# Fitting an antibody to a carrier domain

A histidine near the end of a helix is the most distinctive residue of this site, with a ring that can both pack against nonpolar groups and form hydrogen bonds. It belongs to a carrier domain-containing protein from the Microgenomates group, and the binder is an antibody Fv. All structures and binding effects described here are predicted by computer, not measured in a laboratory.

Target: MDKKSQIIKRLAEHIGVEPEDIDEDDAFLTDLHMNPMEMSDFVHSLTSLDLDVSHLNLAEIETIADLLEALGAVELS

Starting binder: VH: QVQLQQSGDDLVKPGASVKLSCKASGYTFKYHMIDWIKQRPGQGLEWIGRIKPGYGNTYYNEIFKGKATLTVDISSSTAYIQLSSLSSEDSAVYFCARLEYKKMALDYWGQGTSVTVSS VL: DIQMTQSPASLSASVGETVTITCRTSGDIEGILAWYQQKQGKSPQLLVYNANNLADGVPSRFSGSGSVTQYTLKISSLQPEDFGNYYCQHGFGSPITFGGGTKVEIK

Co-folded model of the target and the binder:
Amino acid sequence: MDKKSQIIKRLAEHIGVEPEDIDEDDAFLTDLHMNPMEMSDFVHSLTSLDLDVSHLNLAEIETIADLLEALGAVELS
Amino acid sequence: QVQLQQSGDDLVKPGASVKLSCKASGYTFKYHMIDWIKQRPGQGLEWIGRIKPGYGNTYYNEIFKGKATLTVDISSSTAYIQLSSLSSEDSAVYFCARLEYKKMALDYWGQGTSVTVSS
Amino acid sequence: DIQMTQSPASLSASVGETVTITCRTSGDIEGILAWYQQKQGKSPQLLVYNANNLADGVPSRFSGSGSVTQYTLKISSLQPEDFGNYYCQHGFGSPITFGGGTKVEIK
Repeated sequence: MDKKSQIIKRLAEHIGVEPEDIDEDDAFLTDLHMNPMEMSDFVHSLTSLDLDVSHLNLAEIETIADLLEALGAVELS
Repeated sequence: QVQLQQSGDDLVKPGASVKLSCKASGYTFKYHMIDWIKQRPGQGLEWIGRIKPGYGNTYYNEIFKGKATLTVDISSSTAYIQLSSLSSEDSAVYFCARLEYKKMALDYWGQGTSVTVSS
Repeated sequence: DIQMTQSPASLSASVGETVTITCRTSGDIEGILAWYQQKQGKSPQLLVYNANNLADGVPSRFSGSGSVTQYTLKISSLQPEDFGNYYCQHGFGSPITFGGGTKVEIK
């Protein structure tokens, strides 16, 4: 399973949705109803996937696509 | 088809404990939170708490801390509530319900379990 | 904690009438409000989520509206199967709270 898929499945478990119901364009605050504390908790949980989250500026991450790009988890088309 | 099947009604003595079950089917259990709701006879709905099956995290209404304990068994797709130190105020119907997170609403409910506390 | 004030506590109406139930919140819940119907001896059923979205299978005579701290459930052309109890519920933060309920009786 690639890193993008692992991140999406972790998010799905964290918020309690089916992975296929998550859209990369979903905004964490407005579409997924995650406040900054919940967002921070989720991001820190990603360290268990060997992802370095220490560089992230969470204030500039609005959507799942933003997070995936910041973590280098974007697939080539 | 999504279904939440709750355990049968209980008659219990004051001071005892009871453990109620809620078996989920028709969806992937670990991807949906389960809420528990209390309804005393002729009264409204009272939120007890919520559990994230995937992580096991629990969230309680403060008035139920020490009274209710929420757990899950992922392998059987079953949520549980344990009620301790039972008194007459605990006599109620207890519902489990599935949270649809993107709707922030309880879209499927169990049929309810009636707990009656009597000596 | 967000407090939910639901009104009226009960109402009576004839088949074919339009009724309105109001839910007021003690703070802004950002539209994260659901409505449930509970018939006697049954579990609640979801009617409306996010203030104005109908749940699957809910007749179009039901509609929700509102924002910030005031929300409304409207039942147009009341039918015999619509009598029962109605509850609002916010999903904004913890704890989750329900309104006190509205009993709808058919004349």

H: and L: mark the binder's heavy and light chains, and residues without a prefix belong to the target. Numbering is sequential along each chain. Each step is compared with the parent sequence, meaning the best design so far. The starting binder has no reliably modelled position on the target.

## Step 1: H:Y27R

Problem: Assume H:Y27R is introduced in CDR-H1. Is binding predicted to drop?

Solution: Yes, it is predicted to drop. The replacement trades an aromatic ring for a flexible positive side chain. Neither version docks reliably, so contacts cannot explain the decline. The parent sequence stays.

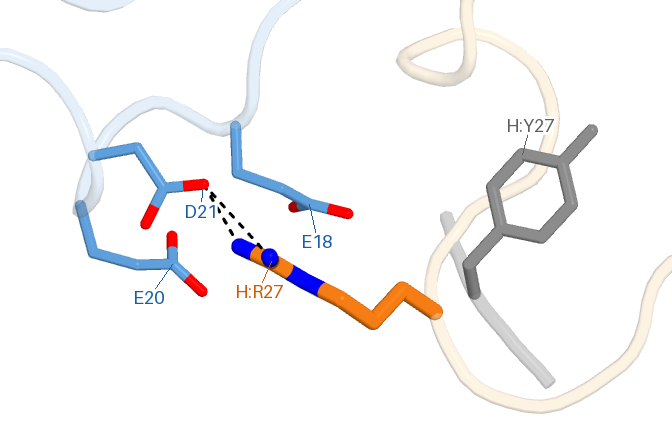
H:Y27R near Glu18, Glu20 and Asp21, with the old side chain gray, the new one orange and target residues blue. Dashes in these pictures mark polar contacts in a single prediction; the text counts only contacts that most of the models share.

## Step 2: H:Y31R and H:K102H

Problem: Do H:Y31R in CDR-H1 and H:K102H in CDR-H3 compromise recognition of the target?

Solution: Yes, predicted recognition suffers. One loop gains a positive charge while the other largely loses one. With no dependable pose before or after, neither replacement can be singled out, and both are dropped.

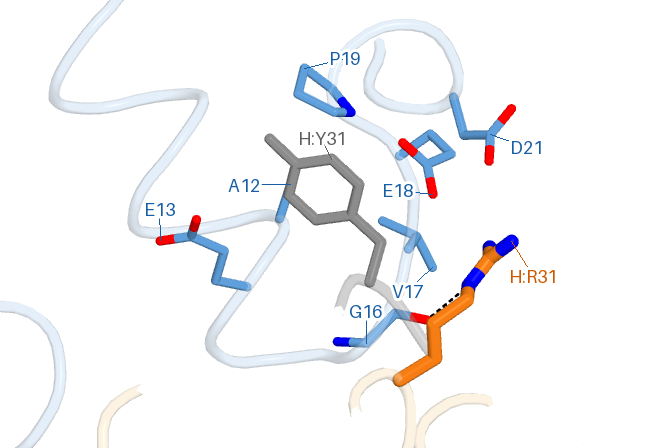
H:Y31R near Ala12, Glu13, Val17, Glu18 and Pro19.

## Step 3: H:Y55P

Problem: Evaluate the effect of H:Y55P, in CDR-H2, on predicted affinity.

Solution: There is no discernible effect. Proline removes the large ring and restricts the backbone, but the binder's placement remains uncertain. The parent sequence keeps its tyrosine.

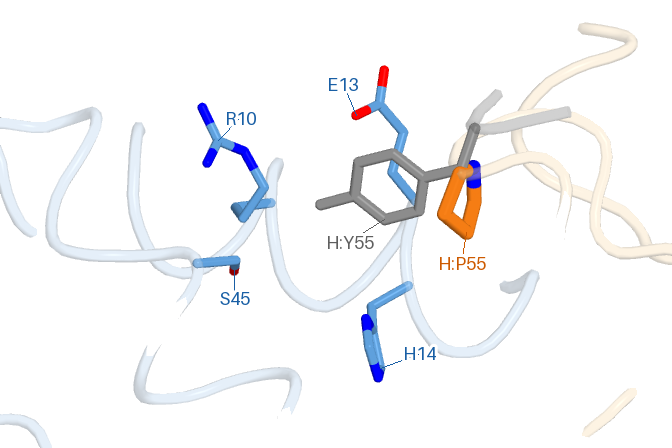
H:Y55P near Arg10, Glu13, His14 and Ser45.

## Step 4: H:Y31N and L:I32V

Problem: Could H:Y31N, together with L:I32V in CDR-L1, boost binding?

Solution: No, the pair is predicted to reduce it. Both side chains shrink, leaving less surface for packing, though there are still no trustworthy contacts to test that explanation. Neither replacement is kept.

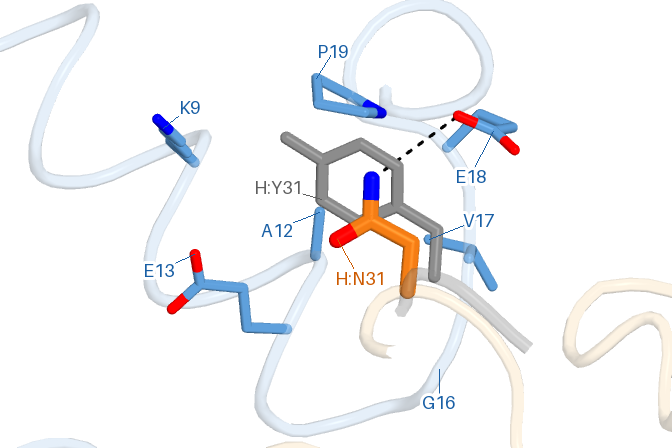
H:Y31N near Ala12, Glu13, Val17, Glu18 and Pro19.

## Step 5: H:Y55I

Problem: Assume H:Y55I is introduced. Is binding predicted to drop?

Solution: No, it is predicted to rise. The binder now settles into a credible pose, with H:Ile55 packed against His14. A compact, branched hydrocarbon may fit this helical surface better than either bulky tyrosine or short, constrained proline. This variant becomes the parent sequence.

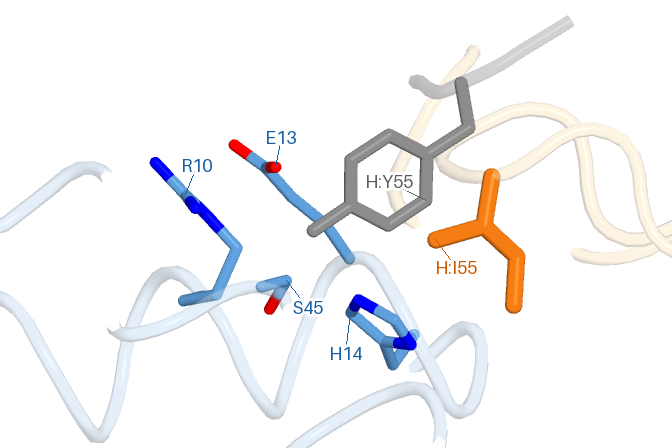
H:Y55I near Arg10, Glu13, His14 and Ser45.

## Step 6: H:K52H, H:Y101M and L:I32H

Problem: Do H:K52H in CDR-H2, H:Y101M in CDR-H3 and L:I32H compromise recognition?

Solution: Yes, predicted recognition is compromised, and the pose becomes unreliable. In the parent sequence, H:Lys52 hydrogen-bonds to the His14 backbone and forms a salt bridge with Glu38. H:Tyr101 packs against Ile15, Val17, Leu32 and His33 and hydrogen-bonds to the Leu32 backbone, while L:Ile32 only grazes His33.

Histidine lacks lysine's reach and steady charge, and methionine lacks tyrosine's hydroxyl. Either loss could matter, as could the light-chain replacement. All three are discarded.

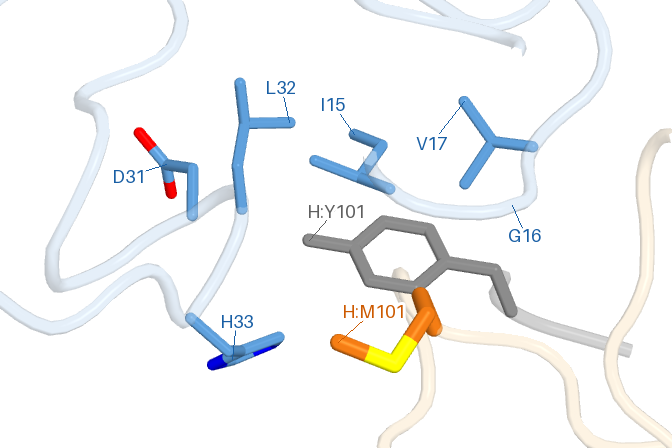
H:Y101M near Ile15, Val17, Leu32 and His33.

## Step 7: L:S94L

Problem: Evaluate the effect of L:S94L, in CDR-L3, on predicted affinity.

Solution: It stays about level. Neither serine nor leucine makes lasting contact with the target, so the added hydrophobic surface apparently has nothing to pack against. The parent sequence is unchanged.

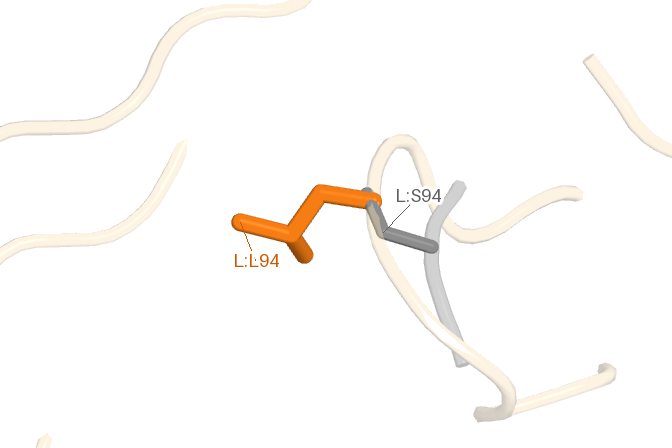
L:S94L, with no target residue close enough to be drawn.

## Step 8: H:Y31H and H:H32Y

Problem: Could H:Y31H and H:H32Y, which swap two neighbors in CDR-H1, boost binding?

Solution: No, predicted binding falls sharply, and the binder loses its defined pose. In the parent sequence, H:Tyr31 packs against Ala12, Glu13, Glu18 and Pro19 and shares a backbone-to-backbone hydrogen bond with Val17. H:His32 hydrogen-bonds to Glu18.

A smaller ring at H:31 may cover that patch less well, and tyrosine at H:32 may be poorly placed for Glu18. Arginine and asparagine at H:31 also appear in weaker variants, which suggests that tyrosine suits the position, although none of these replacements is tested alone. The swap is rejected.

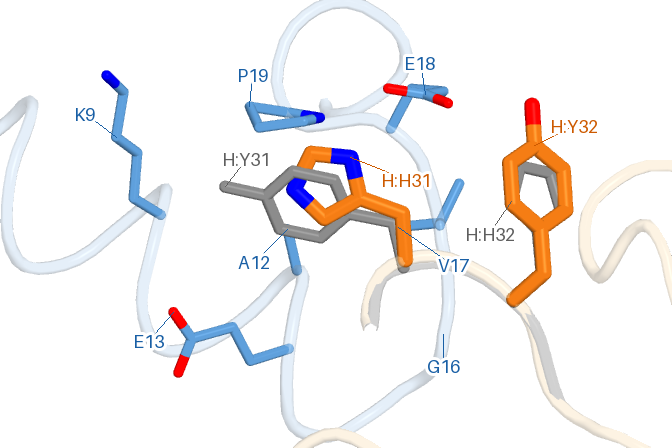
H:Y31H and H:H32Y laid onto the parent sequence's pose, near Ala12, Glu13, Val17, Glu18 and Pro19.

## Step 9: H:M33L and H:Y101W

Problem: Assume H:M33L in CDR-H1 and H:Y101W are introduced. Is binding predicted to drop?

Solution: No, it is expected to rise. H:Leu33 packs against Ile15 and Gly16, as methionine does. H:Trp101 preserves the packing on Ile15 and His33 and the hydrogen bond to the Leu32 backbone, while its other packing shifts from Val17 and Leu32 to Glu38. H:His32 now also rests against Glu18.

Leucine's lower flexibility or tryptophan's broader ring could account for the gain, but their contributions cannot be separated. Both enter the parent sequence.

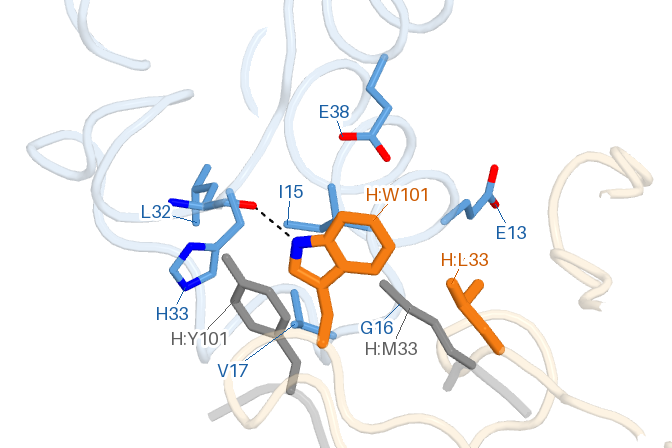
H:Y101W and H:M33L near Ile15, Gly16, Leu32, His33 and Glu38.

## Step 10: H:I55T

Problem: Does H:I55T compromise recognition?

Solution: Yes, predicted recognition is severely compromised. H:Ile55 packs against His14, whereas the threonine variant has no reliable pose. Threonine is also branched, but it is smaller and carries a hydroxyl. Taken with tyrosine and proline, this suggests that the spot needs a nonpolar side chain of about isoleucine's size and shape. Isoleucine stays.

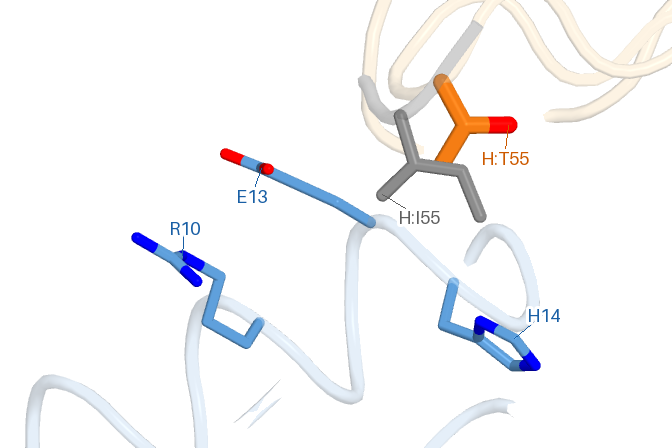
H:I55T near Arg10, Glu13 and His14.

## Step 11: H:H32R

Problem: Evaluate the effect of H:H32R on predicted affinity.

Solution: It increases. Where histidine rests against Glu18, H:Arg32 forms a salt bridge with it and also packs against Val17. Arginine probably suits this loop because its charged tip complements the glutamate while its hydrocarbon stem lies along the valine. Histidine is mostly neutral, and the tyrosine of step 8 has no positive charge either. The replacement is carried forward.

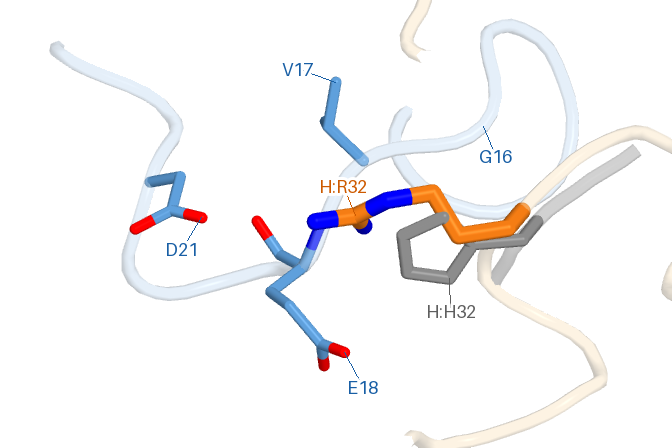
H:H32R near Gly16, Val17, Glu18 and Asp21.

## Step 12: H:N57Y and H:L99F

Problem: Could H:N57Y in CDR-H2 and H:L99F in CDR-H3 boost binding?

Solution: Yes, they are predicted to boost it. H:Asn57 has no persistent target contact, but H:Tyr57 reaches Asp41 and packs against it. H:Phe99 merely brushes Gly16, like the leucine before it. Elsewhere, H:Lys52 packs against His14 and recovers its hydrogen bond to that residue and its salt bridge with Glu38, while H:Trp101 loses some packing on Leu32.

Tyrosine's longer reach is a plausible source of the gain, though phenylalanine could help indirectly by shaping the loops. Both join the parent sequence.

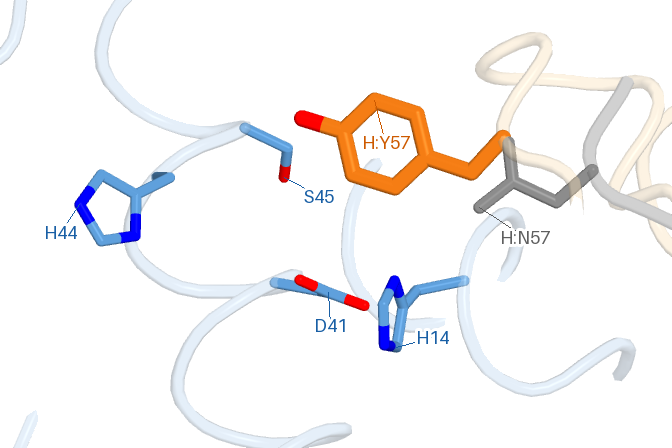
H:N57Y near His14, Asp41, His44 and Ser45.

## Step 13: L:S94N

Problem: Assume L:S94N is introduced. Is binding predicted to drop?

Solution: No, it is predicted to stay level. L:Ser94 now just skims Asn35, and asparagine packs against Met37 instead. The new contact brings no clear benefit. As with leucine in step 7, the position appears peripheral, and serine is retained.

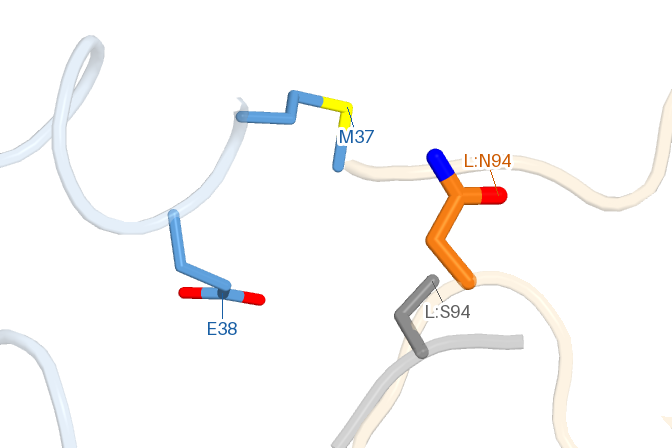
L:S94N near Met37 and Glu38.

## Step 14: H:Y57L and L:I32W

Problem: Do H:Y57L and L:I32W compromise recognition?

Solution: Yes, predicted recognition declines. H:Leu57 still packs against Asp41 and L:Trp32 against His33, just as their predecessors do, but H:Tyr59 loses its packing on Met37. Leucine may cover the helix less well than a flat ring, or tryptophan may crowd the interface. The contacts do not settle which, and neither replacement is kept.

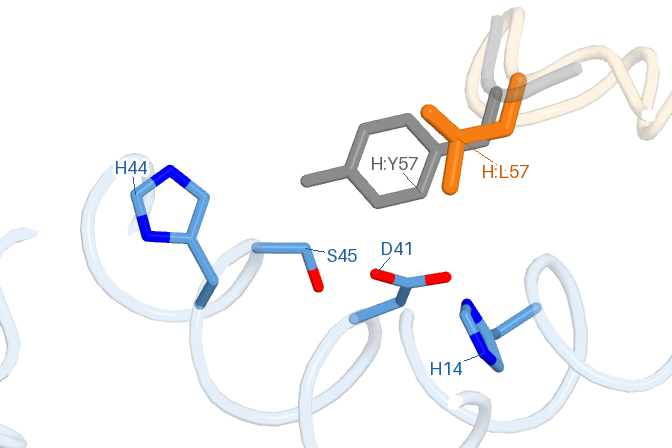
H:Y57L near His14, Asp41, His44 and Ser45.

## Step 15: H:W101G, H:L106F and L:G93N

Problem: Evaluate the effect of H:W101G and H:L106F in CDR-H3, with L:G93N in CDR-L3, on predicted affinity.

Solution: It increases. Removing tryptophan gives up its packing on Ile15 and Glu38 and its hydrogen bond to the Leu32 backbone. In exchange, H:Gly101 forms a backbone-to-backbone hydrogen bond with Gly16. Neither residue at H:106 holds a target contact, and L:Asn93 makes slight contact with Asn35 where glycine has none. H:Lys52 loses its salt bridge with Glu38, and H:Tyr59 its packing on Met37.

Two glycines, unobstructed by side chains, may let the backbones approach closely, offering an alternative to filling the space with a ring. The other replacements could contribute too, so glycine cannot take sole credit. All three are kept.

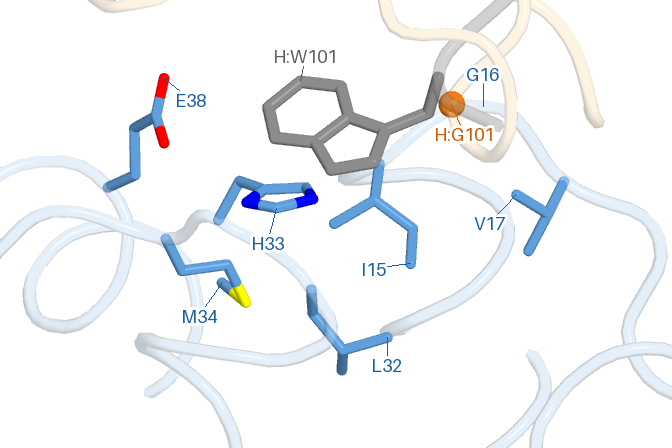
H:W101G near Ile15, Gly16, Leu32, His33 and Glu38.

## The resulting design

The variant from step 15 is the best overall, with a confidently modelled interface and far better predicted binding than the start. It carries H:H32R, H:M33L, H:Y55I, H:N57Y, H:L99F, H:Y101G, H:L106F and L:G93N.

Final binder: VH: QVQLQQSGDDLVKPGASVKLSCKASGYTFKYRLIDWIKQRPGQGLEWIGRIKPGIGYTYYNEIFKGKATLTVDISSSTAYIQLSSLSSEDSAVYFCARFEGKKMAFDYWGQGTSVTVSS VL: DIQMTQSPASLSASVGETVTITCRTSGDIEGILAWYQQKQGKSPQLLVYNANNLADGVPSRFSGSGSVTQYTLKISSLQPEDFGNYYCQHGFNSPITFGGGTKVEIK

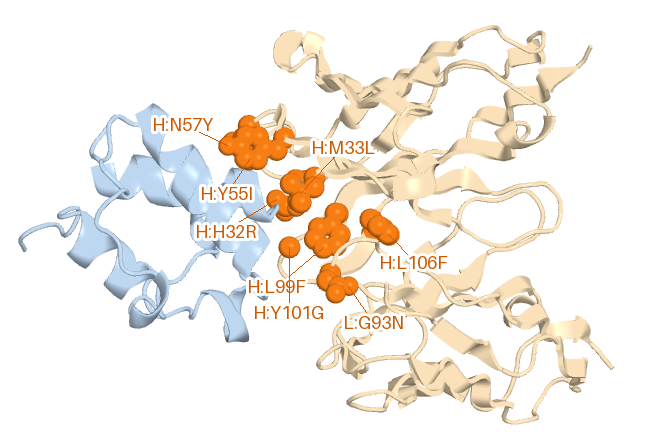
The whole final complex, with the target pale blue, the binder pale orange and side chains that differ from the start as orange spheres.

## What this target wants from a binder

The predictions favor a heavy chain that wraps the stretch from Arg10 to Asp21. Around His14, they favor a medium-sized, branched nonpolar side chain: H:Ile55 packs against Arg10, Glu13 and His14. H:Lys52 reaches the His14 backbone, the ring of H:Tyr57 spans His14, Asp41 and Ser45, and H:Tyr59 hydrogen-bonds to Asp41.

Along the acidic edge, they favor long positive side chains, with H:Arg32 paired to Glu18 and H:Lys30 to Glu13. Between these, aromatic H:Tyr31 covers the patch from Ala12 to Pro19, and nonpolar H:Leu33 covers Ile15 and Gly16. The exposed backbone of Gly16 and Val17 takes hydrogen bonds from the backbones of H:Gly101 and H:Tyr31, respectively. H:Lys102 packs against Val17 and Asp21, while H:Met104 and L:Ile32 meet His33.

The support is firmest for H:Ile55 and H:Arg32, each tested alone. The predictions argue against threonine, tyrosine or proline at H:55 and, less directly, against replacing H:Tyr31, H:Lys52, H:Tyr57 or L:Ile32. Positive charge does not help everywhere, as H:Y27R shows, and extra bulk at L:94 brings no predicted benefit.